The starting design is a 71-residue minibinder that rests its second and third helices, and the loop between them, against a site made mostly of loops on tRNA (adenine-N(6)-)-methyltransferase. Nothing here was measured in a lab: structures and outcomes alike are computed predictions.

Target: MAGFQTKTFLKHDDYMTPKSAWENIAHLIPKDKIIWEAFYGDGKSGEYLTELGFDVIHRPIDFFENDLGDIIVSNPPFSKSKEIIKRLSELDKPFIIIMPSSKINTSYFRENFKNKGLQIIIPRKRIHFTKHIDGKPVEGWKNATCFDCFYYCYKMNFDNDIEWLL

Starting design: SEVYEILKAELKDEESLEKAFNANMQAYINLPDDMEDDPIIKKMKKLSDELYDAFVPLIKEFEEKRRQQQQ

Here is the predicted structure of the unmutated complex.
Amino acid sequence: MAGFQTKTFLKHDDYMTPKSAWENIAHLIPKDKIIWEAFYGDGKSGEYLTELGFDVIHRPIDFFENDLGDIIVSNPPFSKSKEIIKRLSELDKPFIIIMPSSKINTSYFRENFKNKGLQIIIPRKRIHFTKHIDGKPVEGWKNATCFDCFYYCYKMNFDNDIEWLL
Amino acid sequence: SEVYEILKAELKDEESLEKAFNANMQAYINLPDDMEDDPIIKKMKKLSDELYDAFVPLIKEFEEKRRQQQQ
């Protein structure tokens, strides 16, 4: 059982982030900052960031009760988006988070980040997560993801408000 | 379940199964998550959950078929 926050991962949220999702934006993340991978999952996302050369805090620690690292870089559970966005606004620290593109159009995104300088990275290709069922990846399903995501970024000071990945 | 039998009858190959599963997931992801107390939104989420649960055994059946073919 991964961490004490297993109730935060509903069956619909059981999508695992591929290493390429972080590889493709690694050049936009300062190497001298400590990353907090705030949503531990199966532990692989934090391992990928470490392999890419970052100093990463990644432990099964409750995001809502902690404030760690210099920058939050994570793929949070999609079903908790409202609570997560509110907490990120309260923390007021730099972050890069992957969420479905439809979330930008929610009342809680507007309430918390309107006019706050939120920036967006648009992936070149759809990010293909690995779907897990009963804690195991669905074998043979290469890229089952049918929804699009953005990287939602805050206080990262990119040159453009919308960064189109090449 | 009745949903399972319908899906099994209609989804004859893994590609069709993957597409149907993904369509349900897309519908779920796009339901308003800032209307969680709305009774219609709740019903739509419940329907999506029932579909999800019906897909699981069918996915496992196709996984088993693949394992047998690879031996």
């Amino acid at each position: 059982m991964a961490g004490f926050q297993t109730k935060t991962f509903l069956k619909h949220d059981d999508y695992m982030t591929p290493k390429s999702a972080w590889e493709n934006i690694a050049h936009l993340i300062p190497k001298d900052k400590i990353i907090w991978e705030a949503f531990y999952g199966d532990g692989k996302s934090g391992e990928y960031l470490t392999e890419l050369g970052f100093d990463v805090i990644h432990r099964p620690i409750d995001f809502f009760e902690n404030d760690l690292g210099d920058i939050i870089v994570s793929n949070p559970p999609f079903s908790k988006s409202k609570e997560i966005i509110k907490r990120l606004s309260e923390l007021d620290k730099p972050f890069i988070i992957i969420m479905p593109s439809s979330k930008i159009n929610t009342s809680y995104f507007r309430e918390n980040f309107k006019n706050k300088g939120l920036q967006i990275i648009i992936p070149r290709k759809r990010i293909h997560f690995t779907k897990h069922i009963d804690g195991k990846p669905v074998e043979g399903w290469k890229n089952a993801t049918c929804f699009d995501c953005f990287y939602y970024c805050y206080k990262m000071n990119f040159d453009n408000d919308i960064e189109w990945l090449l | 379940s009745e949903v399972y039998e319908i899906l099994k009858a209609e989804l004859k190959d893994e590609e069709s199964l993957e597409k149907a599963f993904n369509a349900n997931m897309q519908a779920y992801i796009n339901l308003p998550d800032d209307m969680e107390d709305d009774p219609i939104i709740k019903k739509m989420k419940k329907l999506s959950d029932e579909l999800y649960d019906a897909f699981v055994p069918l996915i496992k059946e196709f996984e088993e078929k693949r394992r047998q073919q690879q031996q």

Each mutant makes one swap in the incumbent, the best design so far, and is compared with it.

What happens to binding when Glu63→Tyr replaces a third-helix residue that hydrogen-bonds to the backbone of target Glu139?

Predicted binding deteriorates. The mutant cannot be placed reliably on the target, so blaming the lost bond or the bulky ring is guesswork.

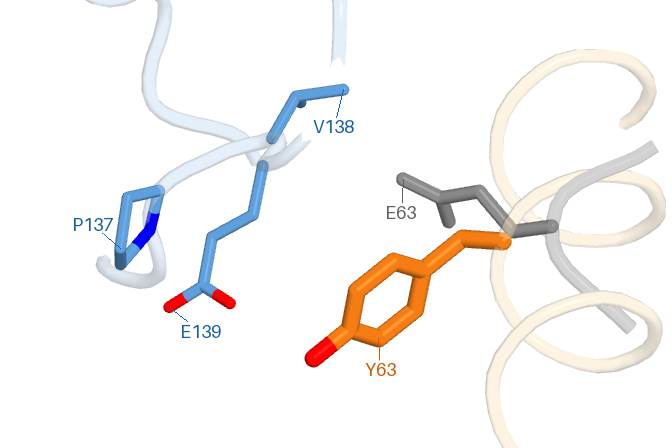
Glu63→Tyr, with the old side chain gray, the new one orange, and target Pro137, Val138 and Glu139 blue. Throughout, dashed lines are the polar contacts of just the one model drawn; the discussion ignores those that don't recur across predictions.

Is Ser48→Gln, at a third-helix position that only grazes target His12, likely to harm binding?

No, it is predicted to be neutral, and the incumbent stays. Gln48 finds no lasting partner, suggesting that this position contributes little.

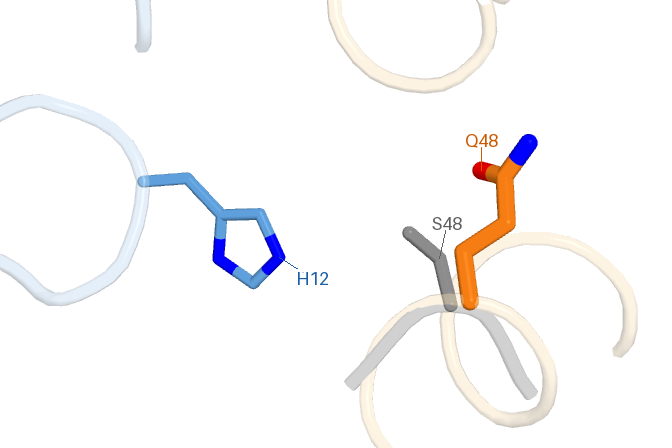
Ser48→Gln beside target His12.

Does Arg66→Met sacrifice binding strength, given that this third-helix arginine lies against target Gly140 and hydrogen-bonds to the backbone of target Glu139?

No, computed strength is preserved, though the swap is not kept. Methionine merely brushes both residues, so the arginine's contacts seem dispensable.

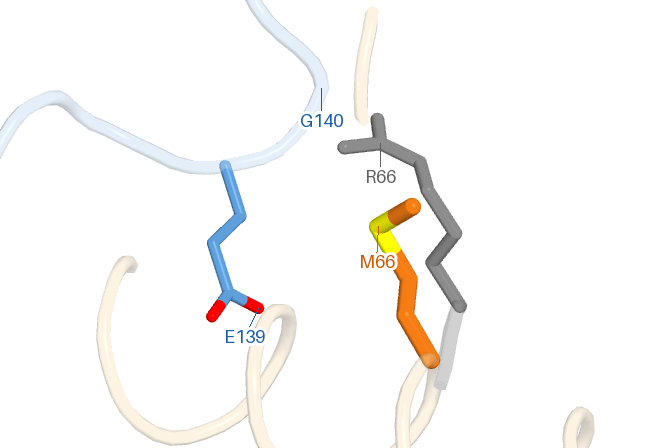
Arg66→Met beside target Glu139 and Gly140.

How does binding respond to Met25→Tyr, where the second helix presses on target His12 and Tyr15?

It is expected to deteriorate. No dependable bound arrangement emerges; perhaps a rigid ring fits poorly where flexible methionine sits.

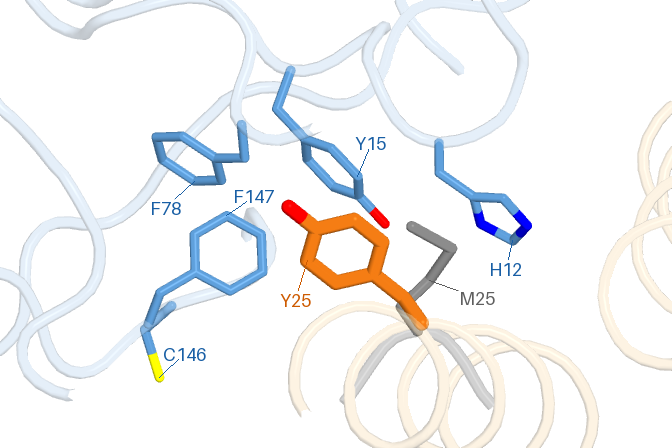
Met25→Tyr among target His12, Tyr15, Phe78 and Phe147.

Is Asp34→Phe likely to be harmful, when this loop aspartate leans on target Tyr108 and hydrogen-bonds to both backbone and side chain of target Ser107?

Yes, harm is predicted, and the mutant's placement is uncertain. A phenyl ring cannot make those hydrogen bonds, which may explain the loss.

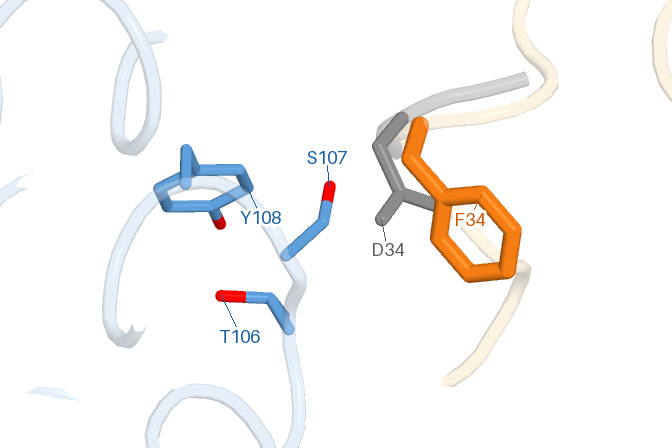
Asp34→Phe beside target Thr106, Ser107 and Tyr108.

Does Met25→Asp sacrifice strength by putting a short acid where methionine meets target His12 and Tyr15?

No, modelled strength holds about level, and the incumbent stays. Asp25 hydrogen-bonds to both and forms a salt bridge with target Lys131. Binder Tyr52 loses its hold on that lysine, however, possibly cancelling the gain.

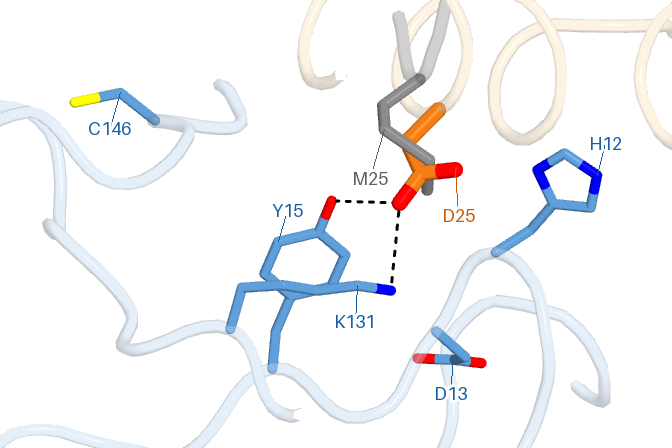
Met25→Asp among target His12, Tyr15 and Lys131.

What happens when Met25→Glu puts a longer acid in place of that methionine against target His12 and Tyr15?

Predicted binding improves, and this mutant becomes the incumbent. Glu25 hydrogen-bonds to both residues, lies against them and also reaches target Phe147. One more methylene than aspartate plausibly lets it satisfy the polar groups while filling the space.

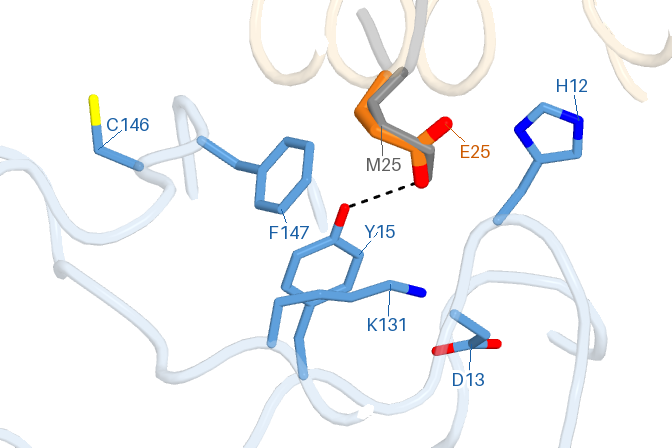
Met25→Glu among target His12, Tyr15, Lys131 and Phe147.

Is Asp49→Gln likely to hurt, where the third-helix aspartate hydrogen-bonds to target His12?

Yes, it is predicted to weaken binding. Gln49 loses the bond and scarcely meets the histidine, which seems to prefer a short acid on this side.

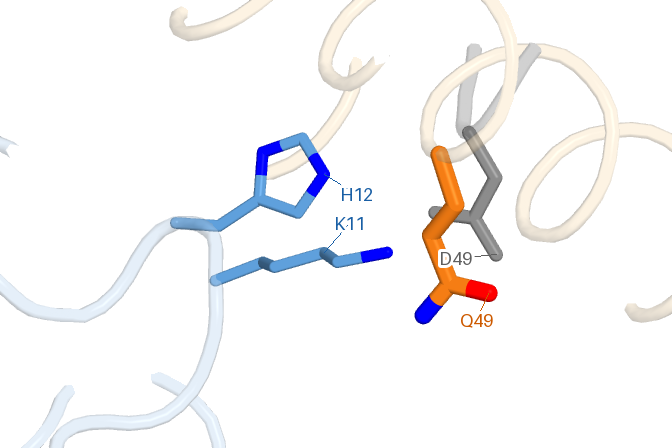
Asp49→Gln beside target Lys11 and His12.

Does Asp53→Arg cost strength at a third-helix position that forms a salt bridge with target Lys11?

Yes, computed strength falls. Arg53 puts a positive charge near the lysine, probably turning attraction into repulsion.

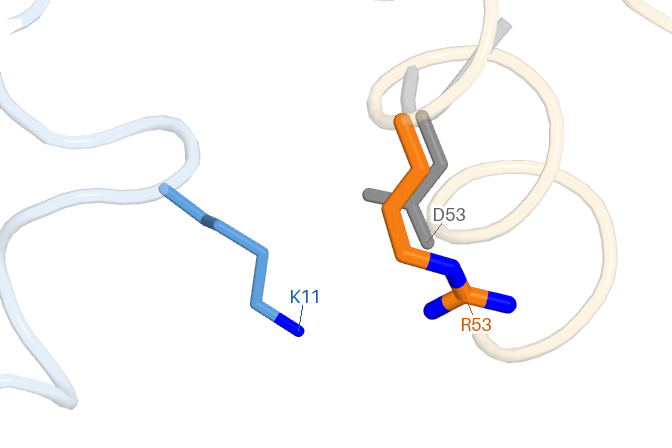
Asp53→Arg beside target Lys11.

What follows from Asp33→Trp, in a loop residue that forms a salt bridge with target Lys103 and a hydrogen bond with target Tyr108?

Modelled binding deteriorates. Trp33 only skims the lysine and leaves the tyrosine. The backbone of binder Ile29 picks up a hydrogen bond to that lysine, apparently too little to replace the acid's two interactions.

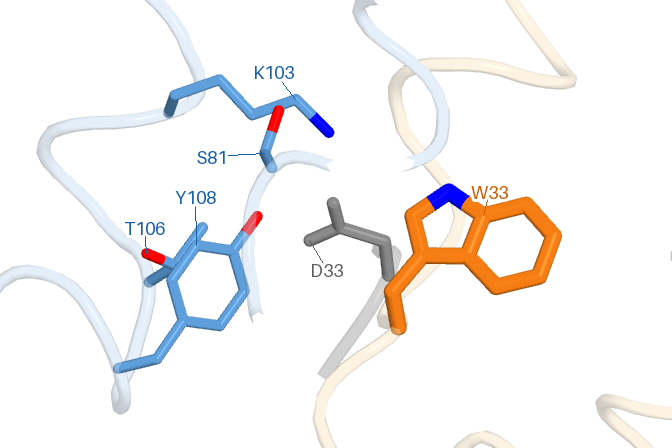
Asp33→Trp among target Ser81, Lys103, Thr106 and Tyr108.

Is Gln26→Phe likely to be harmful, where the second-helix glutamine touches target Phe147 and hydrogen-bonds to the backbone of target Cys146?

Yes, weaker binding is expected. Phe26 touches both but cannot make the bond. Binder Asn22 also loses its bond to target Thr145, and binder Glu25 its contact with target Phe147. Nonpolar surface seems a poor trade for this network.

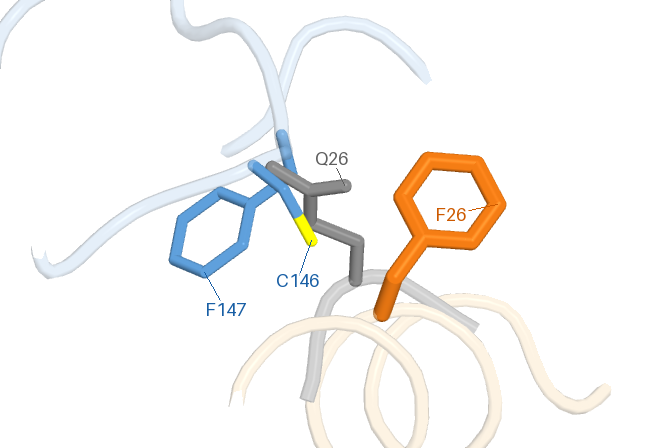
Gln26→Phe beside target Cys146 and Phe147.

Does Tyr52→Trp sacrifice strength, when this third-helix tyrosine nestles against target Lys11, His12 and Lys131 and hydrogen-bonds to the last of these?

Yes, predicted strength drops. Trp52 keeps the first two neighbours but loses target Lys131, suggesting that tyrosine's shape and hydroxyl matter more than ring size.

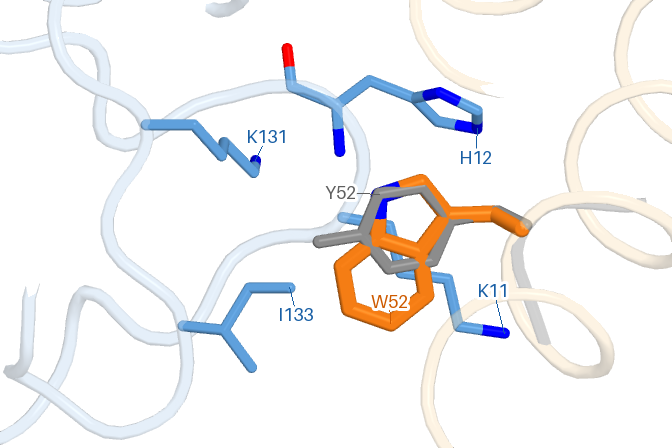
Tyr52→Trp among target Lys11, His12, Lys131 and Ile133.

What does Ile29→Asn do to binding, where the second helix sits against target Phe78, Pro100 and Phe147?

Binding is predicted to deteriorate. Of the three, Asn29 retains only Phe147. A polar amide is probably a poor match for this hydrophobic patch.

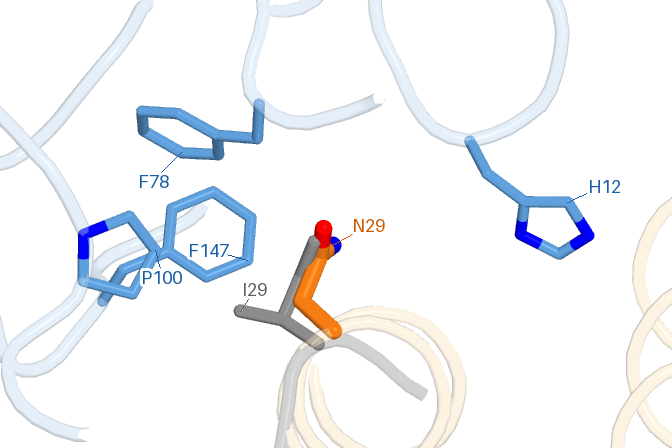
Ile29→Asn among target Phe78, Pro100 and Phe147.

Is Glu18→Gln likely to hurt, given that this second-helix glutamate touches target Trp141 and Asn143 and hydrogen-bonds to the target backbone at Lys142 and Asn143?

No, it is predicted to help, and the mutant takes over as incumbent, with Glu25 retained. Gln18 keeps only the tryptophan contact, so its own contacts do not explain the gain. The benefit may be indirect: binder Glu14 now hydrogen-bonds to target Trp141, and binder Asn22 to the backbone of target Ala144.

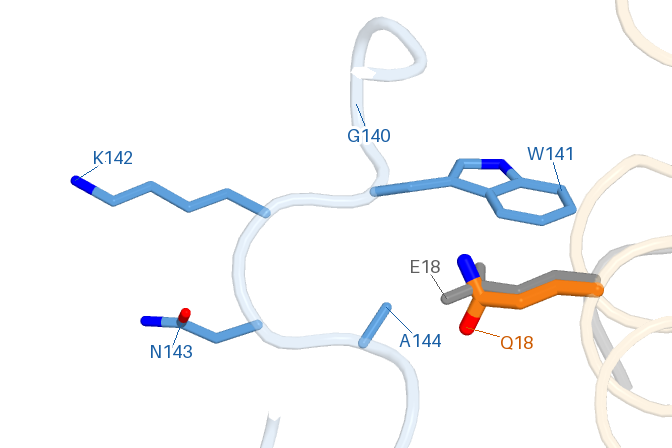
Glu18→Gln beside target Trp141, Lys142, Asn143 and Ala144.

Does Glu25→His give up strength, where the glutamate hydrogen-bonds to target His12 and Tyr15 and touches target Phe147?

Yes, computed strength falls sharply. His25 still touches all three and bonds to the tyrosine, but the bond to target His12 disappears, as does that between binder Asn22 and target Thr145. Together with the tyrosine swap here, this suggests that the site suits flexible chains or acids better than rings.

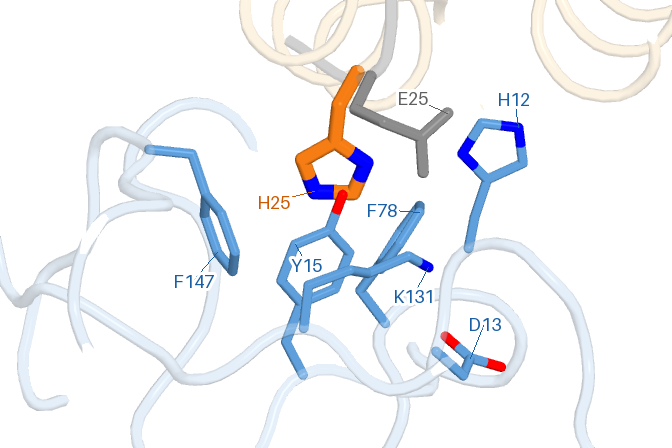
Glu25→His among target His12, Tyr15 and Phe147.

What happens when Lys60→Tyr replaces a third-helix lysine that forms a salt bridge with target Asp134?

Predicted binding improves, making this mutant the incumbent. Tyr60 hydrogen-bonds to the same aspartate. That exchange alone does not explain the gain, though a less flexible side chain may cost less to hold in place.

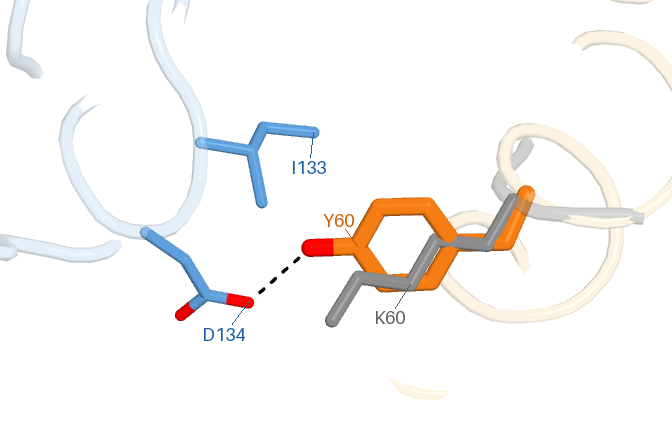
Lys60→Tyr beside target Ile133 and Asp134.

Which design comes out best overall?

It carries Glu18→Gln/Met25→Glu/Lys60→Tyr and is predicted to bind far better than the start.

Final design: SEVYEILKAELKDEESLQKAFNANEQAYINLPDDMEDDPIIKKMKKLSDELYDAFVPLIYEFEEKRRQQQQ

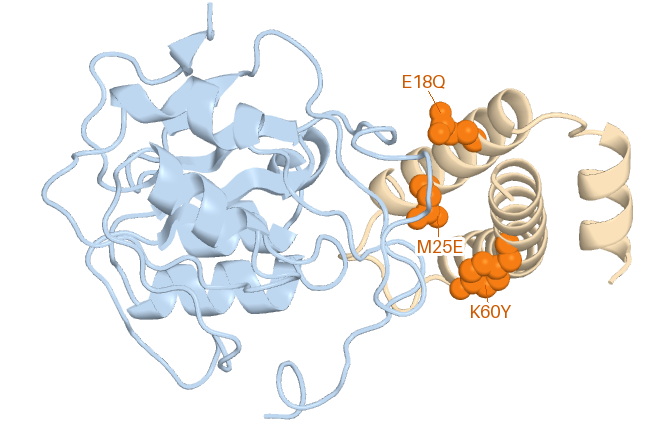
The whole final complex, with the target pale blue, the binder pale orange, and the side chains that differ from the start as orange spheres.

What does this target want from a binder?

On the binder's second helix, the predictions favor glutamate at 25 to link target His12, Tyr15 and Phe147, hydrophobic isoleucine at 29 for the patch around target Phe78, and glutamines at 18 and 26. In the binder's loop they favor aspartates at 33 and 34, facing target Lys103, Ser107 and Tyr108. On the third helix they favor aspartates at 49 and 53 for target His12 and Lys11, and tyrosines at 52 and 60 for target Lys131 and Asp134.

Binder positions 48 and 66 each tolerate the one swap tried. Binder Phe21 and Ile59 flank target Trp141, but their importance is untested. The predictions argue against a positive charge near target Lys11, a polar residue at binder position 29, tryptophan at 52, and aromatic rings at 25, 26, 33, 34 or 63, where the favored side chains all make hydrogen bonds.